# Minibinder variants against an IS200/IS605 family transposase

The target is an IS200/IS605 family transposase from Bacteroidota.

Target sequence: MANTYTQMYVHILFAVSKKECLIKAEWKEEMQRYMAGIIRNKGHRLVAIKAMPDHVHLLINFHTTQSISDLVKDIKGSTSKWINEQGFIQSRFSWQSGYGAFSCDASKPEKEIKYIETQEEYHRDKTVREEYIEILKREAVAYDEAYLFEDVV

Starting binder sequence: RSLILEPAEAAERAETAEEIERARRITAAARERYERNRGRYSEDQRSFYRFAFNLYDEVAEEKEERLRRQ

The two are predicted to dock like this:
Amino acid sequence: MANTYTQMYVHILFAVSKKECLIKAEWKEEMQRYMAGIIRNKGHRLVAIKAMPDHVHLLINFHTTQSISDLVKDIKGSTSKWINEQGFIQSRFSWQSGYGAFSCDASKPEKEIKYIETQEEYHRDKTVREEYIEILKREAVAYDEAYLFEDVV
Amino acid sequence: RSLILEPAEAAERAETAEEIERARRITAAARERYERNRGRYSEDQRSFYRFAFNLYDEVAEEKEERLRRQ
């Protein structure tokens, strides 16, 4: 029988540290494959990925009890080291500190997949910071104590 | 009283040095409230709050840099 962990989807996002660290079209696909390899080697299933020049979206189906923070640390740390070893950019590549991680409805991941796959259209007139603030405002209902009556004592 | 919405609006709206500093203080106050109550939050809530507070600090820093370039 399938383990209930096979139904947990997490949307993860993080950004490059500065304009000198933009992800270029020339090596974006290779980086995405590298990240996919890390995720598979940790025992998870990558459902969707999109690297934009200044940030990355991942939708991951978790199959183990590894903490989200440990997985993100592995992905960001290993990928930045690999990018620097490849010499893709002149400056030292780094990710911005921090990340977003949000549970996705296991019964309906299609909306999140579509959102991730259409990132180019979304960012035609929005910056990554605008996107992040919209995500935070949208997710406040699920996470912020102001909206969670049963968790407030 | 939201730890998320008030700091978000302050960070978004800030344009002058004074407004940016005020936005930083609002975020710091929200972070302090978060830390006092951290033990009552789920891991998902803690991740959400950390992401938010880090983002607001990044927005403030970007705006401070913009002002210095003027």
């Amino acid at each position: 029988m399938a383990n209930t962990y096979t139904q947990m989807y997490v949307h993860i996002l993080f950004a490059v540290s500065k304009k000198e660290c933009l992800i270029k079209a020339e090596w974006k696909e290779e980086m995405q494959r590298y990240m996919a390899g890390i995720i598979r080697n940790k025992g998870h299933r990558l459902v969707a990925i999109k690297a934009m020049p200044d940030h990355v979206h991942l939708l991951i189906n978790f199959h183990t009890t590894q903490s989200i923070s440990d997985l993100v640390k592995d992905i960001k740390g290993s990928t930045s080291k690999w990018i620097n070893e490849q010499g893709f950019i002149q400056s030292r590549f780094s990710w911005q500190s921090g990340y977003g991680a949000f549970s996705c409805d296991a019964s309906k991941p299609e909306k999140e997949i579509k959102y991730i796959e259409t990132q180019e259209e979304y960012h035609r007139d929005k910056t990554v910071r605008e996107e992040y603030i919209e995500i935070l405002k949208r997710e406040a209902v699920a996470y912020d104590e102001a909206y969670l009556f049963e968790d407030v004592v | 009283r939201s730890l998320i919405l008030e700091p978000a609006e302050a960070a978004e709206r800030a344009e002058t040095a004074e407004e940016i500093e005020r936005a930083r203080r609002i975020t710091a106050a929200a972070r302090e409230r978060y830390e006092r109550n951290r033990g009552r939050y789920s891991e998902d809530q803690r991740s959400f709050y950390r992401f938010a507070f880090n983002l607001y600090d990044e927005v403030a820093e970007e705006k401070e840099e913009r002002l210095r370039r003027q």

All structures and all changes in binding described here are computational predictions, unconfirmed by measurement.

## Variant 1

The binder mutations p.Glu12Lys + p.Glu58Arg rank worse than the starting design. Originally, Glu12 in the binder's first helix forms a salt bridge with target Lys137 and rests against Ile133, while Glu58 in its third helix hydrogen-bonds to target Gln96. The variant cannot be placed reliably on the target. Both mutations reverse a charge, and a lysine facing target Lys137 plausibly turns attraction into repulsion.

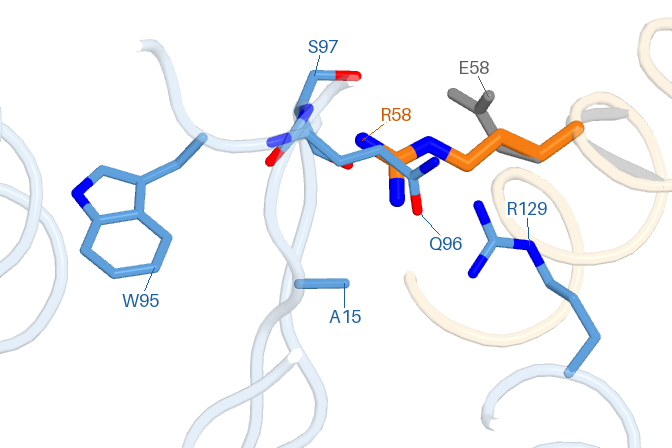
Binder p.Glu58Arg near target Gln96, Ser97 and Arg129, overlaid on the earlier pose, with the old side chain gray, the new one orange and target residues blue. Throughout, dashed lines are the polar contacts of just the one model drawn; some don't hold up in repeat predictions, and the text doesn't count them.

## Variant 2

The combination p.Tyr41Trp + p.Tyr49Arg + p.Glu58Ser is predicted to be deleterious. Binder Tyr41, in a loop, hydrogen-bonds to target Glu145; binder Tyr49 bonds to target Asp144 and the backbone of Glu145. No dependable binding mode emerges. Removing both hydroxyls and shortening the partner of target Gln96 may dismantle these polar links.

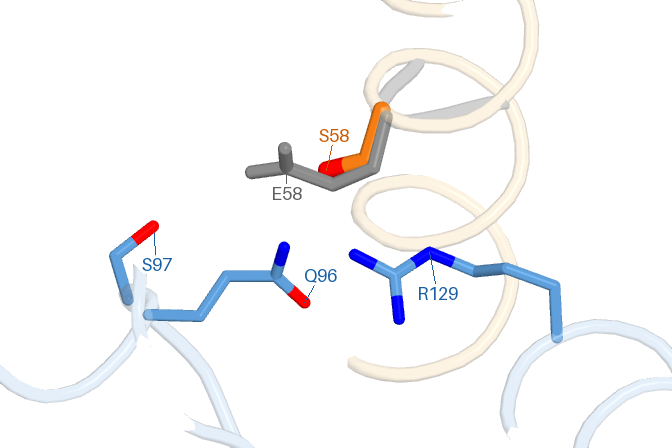
Binder p.Glu58Ser near target Gln96, Ser97 and Arg129, overlaid on the earlier pose.

## Variant 3

On its own, p.Leu3Phe is expected to reduce affinity. Leu3, in the binder's N-terminal loop, only grazes target Asp144 and Glu145, yet with phenylalanine the binder's placement becomes uncertain. Such faint contacts do not explain the result.

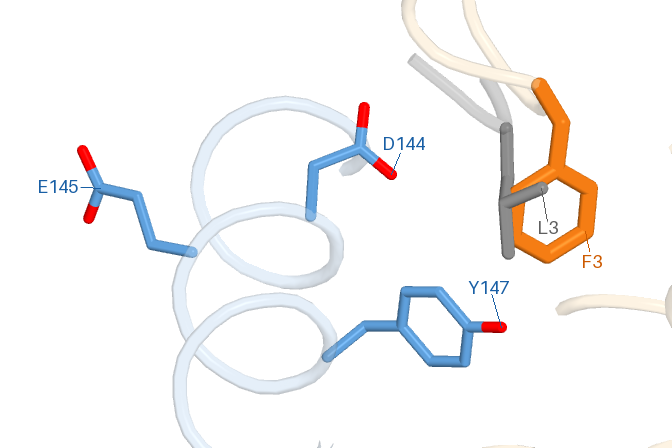
Binder p.Leu3Phe beside target Asp144, Glu145 and Tyr147.

## Variant 4

The pair p.Leu5Val + p.Glu12Tyr is inferior by the score. Both positions in the binder's first helix engage target Lys137, Leu5 through nonpolar contact and Glu12 through charge. The new complex is too uncertain to interpret, but valine has less reach and tyrosine cannot replace a salt bridge, so either could loosen this helix.

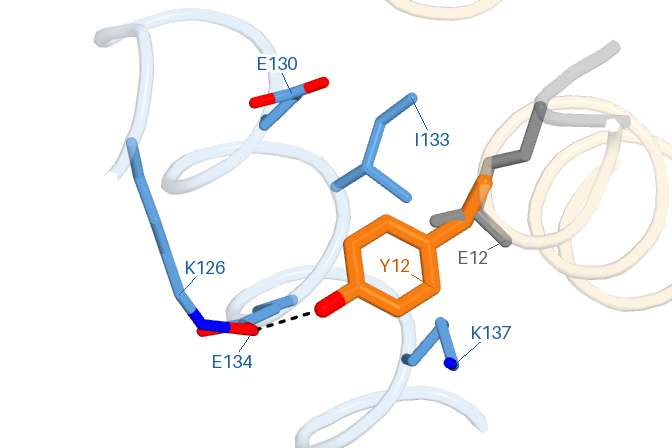
Binder p.Glu12Tyr near target Ile133, Glu134 and Lys137.

## Variant 5

The mutation p.Tyr56Phe is predicted to be neutral, and the starting design is kept. Either ring on the binder's third helix lies against target Leu136, suggesting that the hydroxyl is dispensable. A salt bridge appears between binder Glu9 and target Lys137 without an evident net benefit.

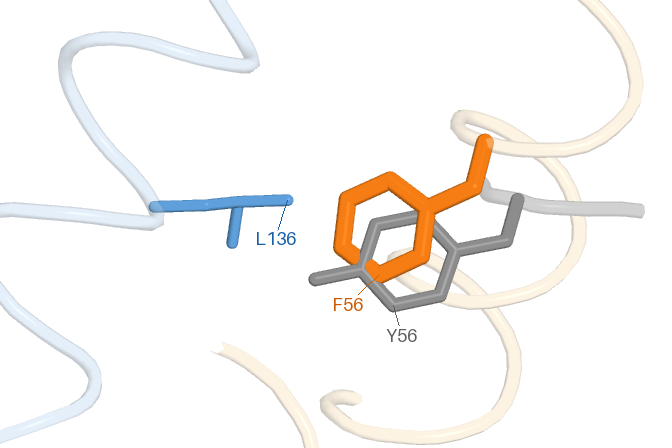
Binder p.Tyr56Phe beside target Leu136.

## Variant 6

Together, p.Asp44His + p.Leu55Ala are expected to enhance affinity, giving a new best design so far. Binder Asp44, early in the third helix, has no persistent partner, whereas histidine both lies against target Tyr99 and hydrogen-bonds to it. Binder Leu55 touches target Arg129, Tyr132 and Ile133; alanine retains only Tyr132.

Nearby, binder Ser47 meets target Gly98 and forms a backbone-to-backbone hydrogen bond with Tyr99, and binder Arg50 bonds to target Ser97. The helix seems to settle against this target loop. Histidine may anchor it, alanine may make room, or both may contribute.

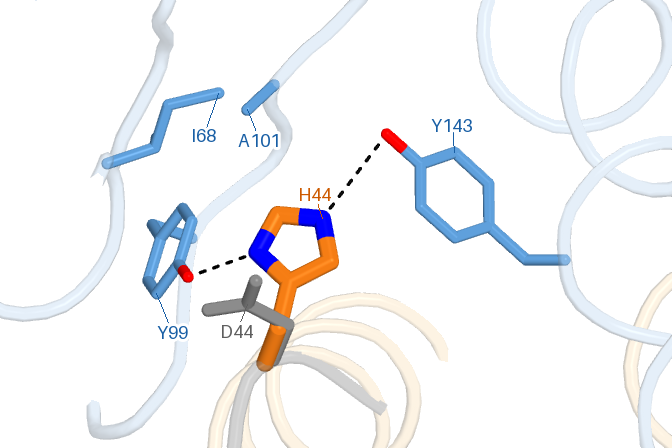
Binder p.Asp44His near target Ile68, Tyr99 and Ala101, with the old binder overlaid on the new pose.

## Variant 7

Adding p.Phe48Gln is predicted to be strongly beneficial, and this becomes the best design so far. Phe48, on the binder's third helix, sits among target Phe102, Leu136 and Tyr143. Glutamine instead contacts target Tyr99, Ala101 and Phe149 and hydrogen-bonds to the backbone of Ala101.

The binder repositions. Its Ser2 and the backbone of its Leu3 and Ile4 now hydrogen-bond to target Glu145, while contacts with target Ala140 and Gly98 are lost from binder Ile4 and Ser47, respectively. An amide can satisfy a strand's exposed backbone as a phenyl ring cannot, which may favor the new arrangement.

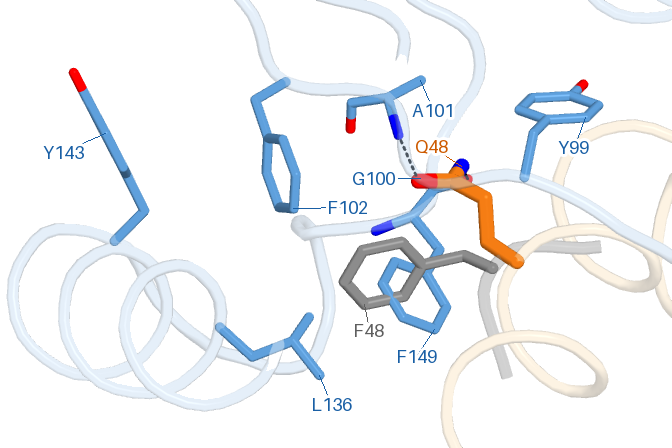
Binder p.Phe48Gln among target Tyr99, Ala101, Phe102, Tyr143 and Phe149.

## Variant 8

With p.Ala8Gly + p.Tyr49His + p.Glu58Met, the design ranks far worse. Binder Tyr49 now leans on target Phe149, a contact histidine fails to sustain. Methionine at binder position 58 still touches target Lys19 and Arg129 but forfeits the salt bridge to Arg129. Binder position 8 has little contact either way, although glycine may destabilize its helix. Binder Ile4 also leaves target Leu148 and Phe149, so several losses could add up.

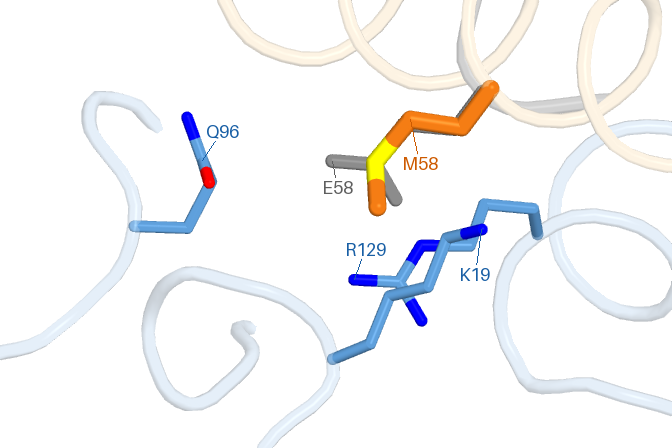
Binder p.Glu58Met near target Lys19, Gln96 and Arg129.

## Variant 9

A large drop in affinity is expected for p.Gln48Leu + p.Phe51Arg + p.Tyr56Phe. Binder Phe51 occupies a pocket formed by target Leu13, Phe14, Ala15, Gly98, Tyr99, Gly100 and Tyr132. The variant has no credible docked arrangement. Arginine would bring charge into this largely nonpolar site, and leucine cannot reproduce the side-chain bond from binder Gln48 to target Ala101. These are likelier causes than p.Tyr56Phe, which was neutral earlier.

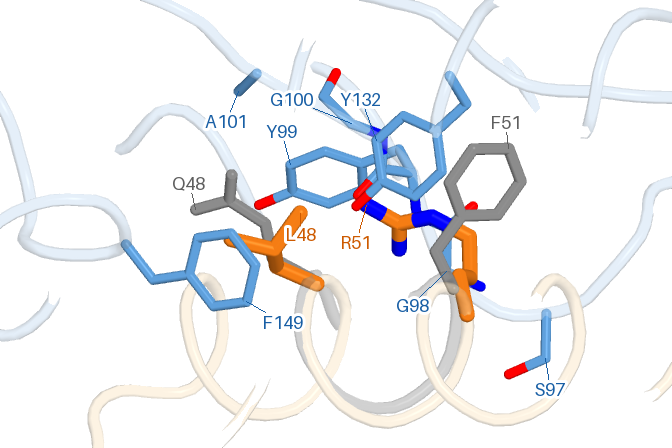
Binder p.Phe51Arg + p.Gln48Leu near target Tyr99, Ala101, Tyr132 and Phe149, overlaid on the earlier pose.

## Variant 10

The set p.Ile4Val + p.Gln48Met + p.Glu58Pro is markedly inferior by the score. Binder Met48 touches more of the target strand, including Gly100 and Phe102, but lacks the hydrogen bond to Ala101. Binder Val4 loses target Leu148. Binder Pro58 gives up the salt bridge to target Arg129 and probably distorts the third helix. The extra nonpolar contact apparently cannot offset these losses.

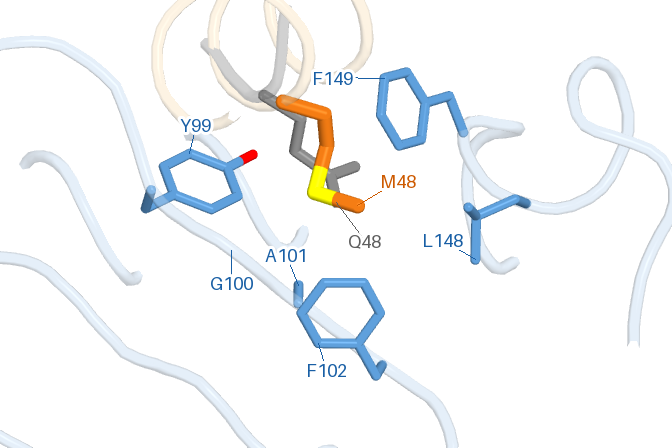
Binder p.Gln48Met among target Tyr99, Ala101, Phe102 and Phe149.

## Variant 11

The mutations p.Gln45Asn + p.Phe51Leu + p.Glu62Tyr are predicted to be highly deleterious. Beforehand, binder Gln45 touches target Phe149, binder Phe51 fills its pocket, and binder Glu62 pairs with target Lys19, despite lying near the like-charged Glu130. The variant's position is unresolved. Leucine may underfill the pocket, though the shorter side chain at 45 and the missing charge at 62 could matter too.

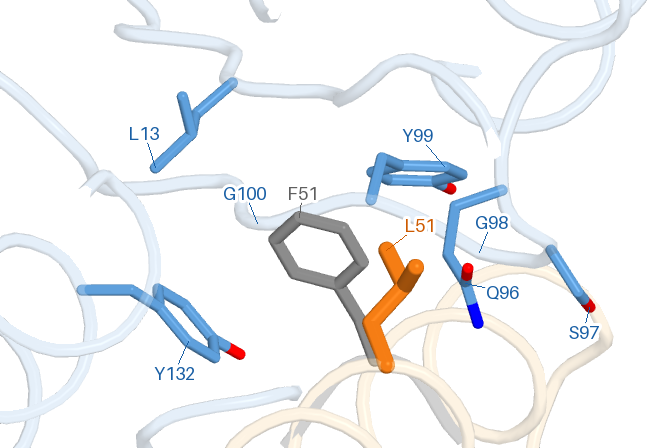
Binder p.Phe51Leu near target Leu13, Tyr99 and Tyr132, overlaid on the earlier pose.

## Variant 12

The variant p.Ile4Leu + p.His44Lys + p.Gln48Ile ranks much worse. Binder His44 contacts target Ile68, Tyr99 and Asp151, whereas lysine merely brushes Ser103 and Tyr143. Binder Ile48 abandons target Ala101 for Phe102 and Tyr143, and binder Leu4 touches only target Ala140. The binder moves, and its N-terminal hydrogen bonds to target Glu145 disappear. The contacts resemble those of the starting design, suggesting that the polar groups at 44 and 48 help select the newer arrangement.

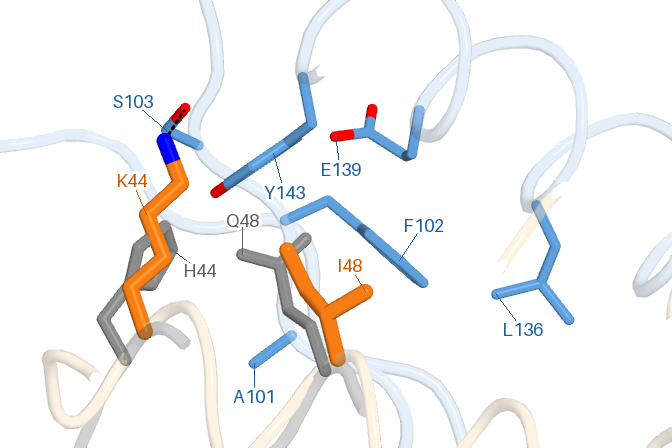
Binder p.His44Lys + p.Gln48Ile near target Phe102, Ser103 and Tyr143, with the old binder overlaid on the new pose.

## Variant 13

By itself, p.Ala55Gln is expected to reduce affinity sharply. Binder Ala55 nestles against target Arg129 and Tyr132, and no trustworthy complex is obtained with glutamine. The longer side chain may be hard to accommodate with its present neighbors, but the contacts do not establish a cause.

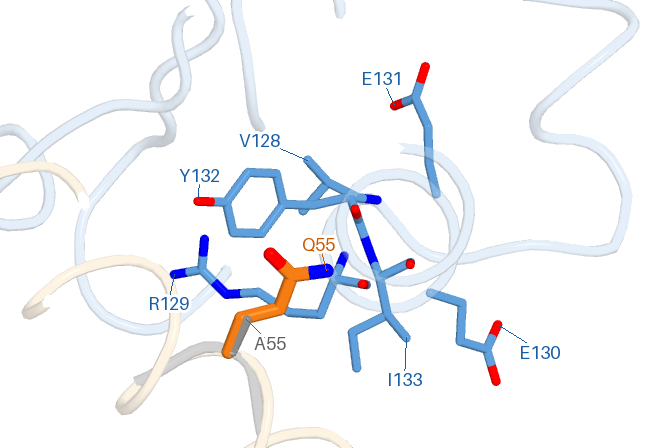
Binder p.Ala55Gln near target Arg129, Tyr132 and Ile133, overlaid on the earlier pose.

## Variant 14

The single mutation p.Ala52His is far inferior by the score. Ala52, on the binder's third helix, touches target Tyr132; histidine adds a hydrogen bond to that residue and a contact with Leu136. However, binder Leu3 and Leu5 lose their backbone bonds to target Glu145, and binder Ile4 loses target Leu148. The larger ring may displace the binder's N-terminus, costing more than it gains locally.

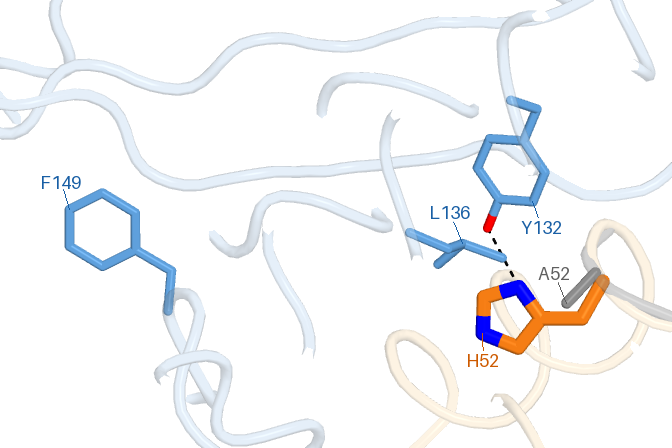
Binder p.Ala52His among target Tyr132, Leu136 and Phe149.

## Variant 15

The combination p.Ala55Gln + p.Tyr56Phe + p.Val59Leu is predicted to be beneficial and becomes the best design so far. Binder Gln55 keeps alanine's contacts with target Arg129 and Tyr132 and adds a hydrogen bond to Gln96. Binder Phe56 covers target Ile133 and Leu136 as tyrosine did. Binder Leu59 retains target Arg129 but releases Ile133, which binder Ala8 and Glu12 now contact. Binder Glu12 also escapes the like charge of target Glu134.

Because p.Ala55Gln alone ranks far worse, its effect depends on context. The changes at 56 and 59 may let glutamine fit, although their separate contributions are unknown.

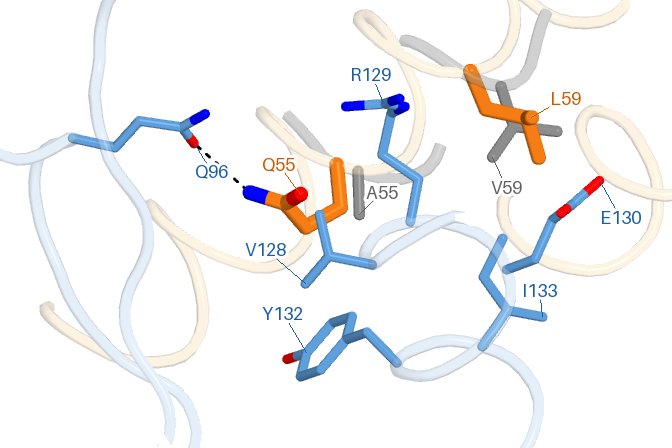
Binder p.Ala55Gln + p.Val59Leu near target Gln96, Arg129, Tyr132 and Ile133.

## Variant 16

With p.Leu3Phe + p.Leu59Ala + p.Glu65Leu, predicted affinity falls steeply, and the binder finds no well-defined site. Alanine would shrink the contact between binder Leu59 and target Arg129, and leucine cannot keep the salt bridge from binder Glu65 to target Lys19. Binder Leu3 bonds to target Glu145 through its backbone, so phenylalanine's role is unclear, though it was also unfavorable alone.

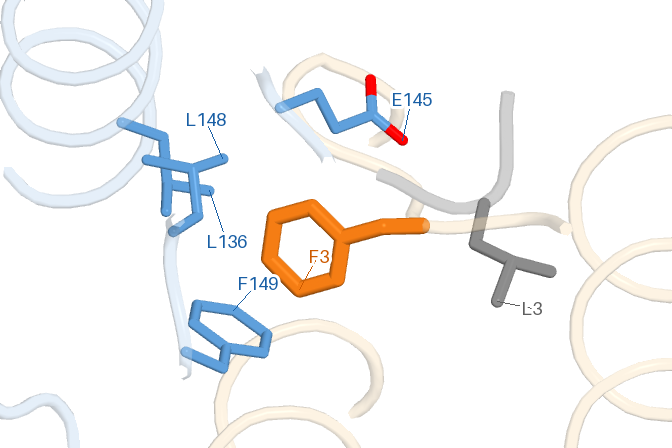
Binder p.Leu3Phe near target Glu145, Leu148 and Phe149, overlaid on the earlier pose.

## Variant 17

The mutation p.Phe51Glu ranks far worse. Of the pocket surrounding binder Phe51, glutamate reaches only target Gly98 and Tyr132. The binder shifts, and its Ile4, Leu5 and Ala8 lose contact with target Phe149, Glu145 and Ile133, respectively. Taken with the arginine and leucine variants, this isolated change suggests that the pocket favors a large, uncharged ring.

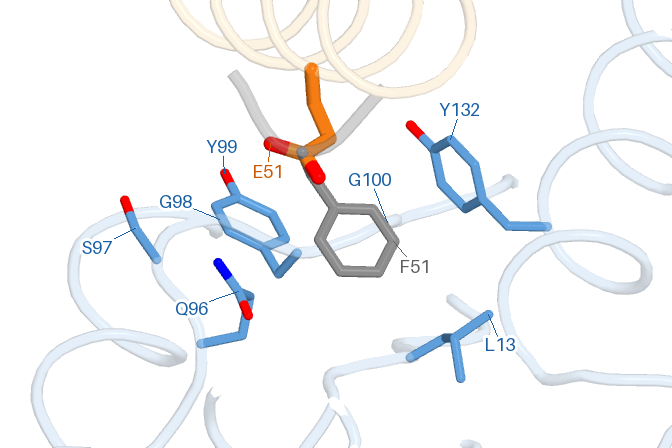
Binder p.Phe51Glu near target Leu13, Gly98, Tyr99 and Tyr132.

## Variant 18

The pair p.Ala8Asp + p.Glu62Asp is predicted to be strongly deleterious. Binder Ala8 rests on target Ile133, and binder Glu62 now forms a salt bridge with target Arg129. No reliable geometry results. Aspartate at 8 would press a charge against a hydrocarbon surface, while at 62 it may be too short to pair well.

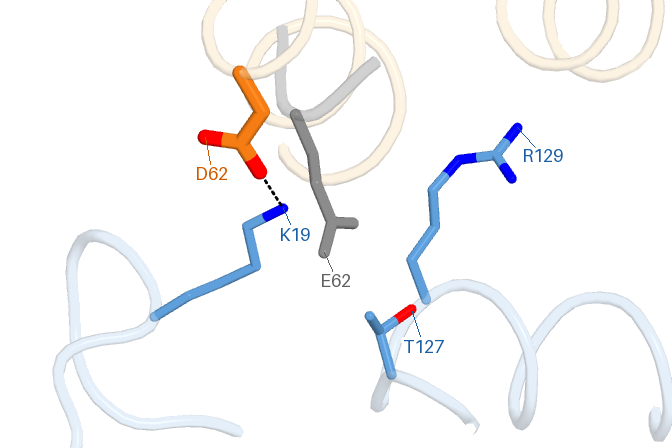
Binder p.Glu62Asp near target Lys19, Thr127 and Arg129.

## Variant 19

Together, p.Leu5Ile + p.Tyr49Phe are predicted to be neutral and are not carried forward. Binder Ile5 trades target Lys137 for Leu136 and Leu148, keeping Ala140 and the backbone bond to Glu145. Binder Phe49 meets target Phe149 as tyrosine does. Preserving size and nonpolar surface seems sufficient at both positions.

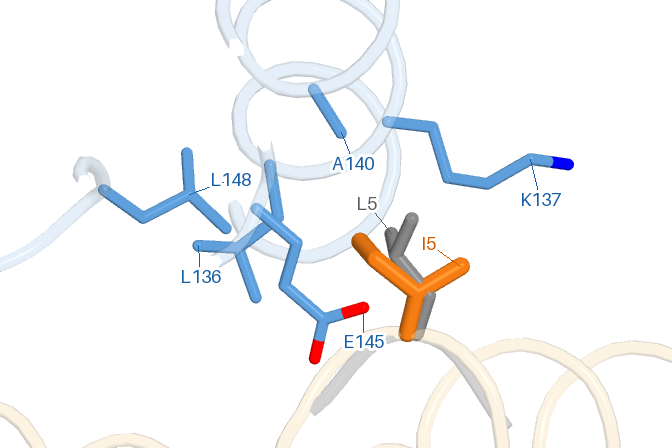
Binder p.Leu5Ile among target Leu136, Lys137, Ala140, Glu145 and Leu148.

## The resulting design

The overall best is variant 15, carrying p.Asp44His + p.Phe48Gln + p.Ala55Gln + p.Tyr56Phe + p.Val59Leu. It ranks far better than the starting design, and its interface is predicted with confidence.

Final binder sequence: RSLILEPAEAAERAETAEEIERARRITAAARERYERNRGRYSEHQRSQYRFAFNQFDELAEEKEERLRRQ

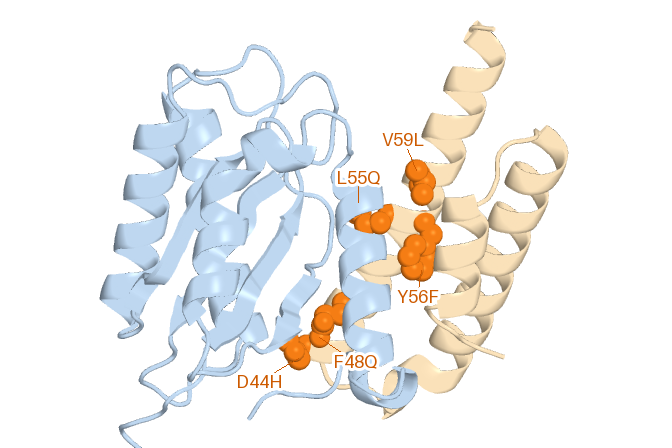
The final complex, with the target pale blue, the binder pale orange and side chains that differ from the start as orange spheres.

## What this target wants from a binder

The predictions favor an interface centered on the binder's third helix, with Phe51 filling the pocket between target Leu13, Tyr99 and Tyr132. Beside it they favor well-placed hydrogen bonds: binder Gln48 to the backbone of target Ala101, and binder His44 and the Ser47 backbone to target Tyr99. Gln48 is the clearest single gain.

Further along the binder, the preferred pattern is an aromatic ring at 49 and 56, a small residue at 52, and glutamine at 55 when accompanied by Phe56 and Leu59. Binder glutamates at 12, 62 and 65 complement target Lys137, Arg129 and Lys19, and every variant replacing Glu58 ranks worse, though none isolates it. The binder's N-terminus does best with its backbone bonded to target Glu145 and nonpolar residues at 4, 5 and 8.

The predictions disfavor charge at binder position 51, hydrophobic replacements for Gln48, bulk at 52, phenylalanine at 3 and removal of these salt bridges, although some of that evidence comes only from combined mutations. An added local contact is not favored when it disturbs the anchors elsewhere.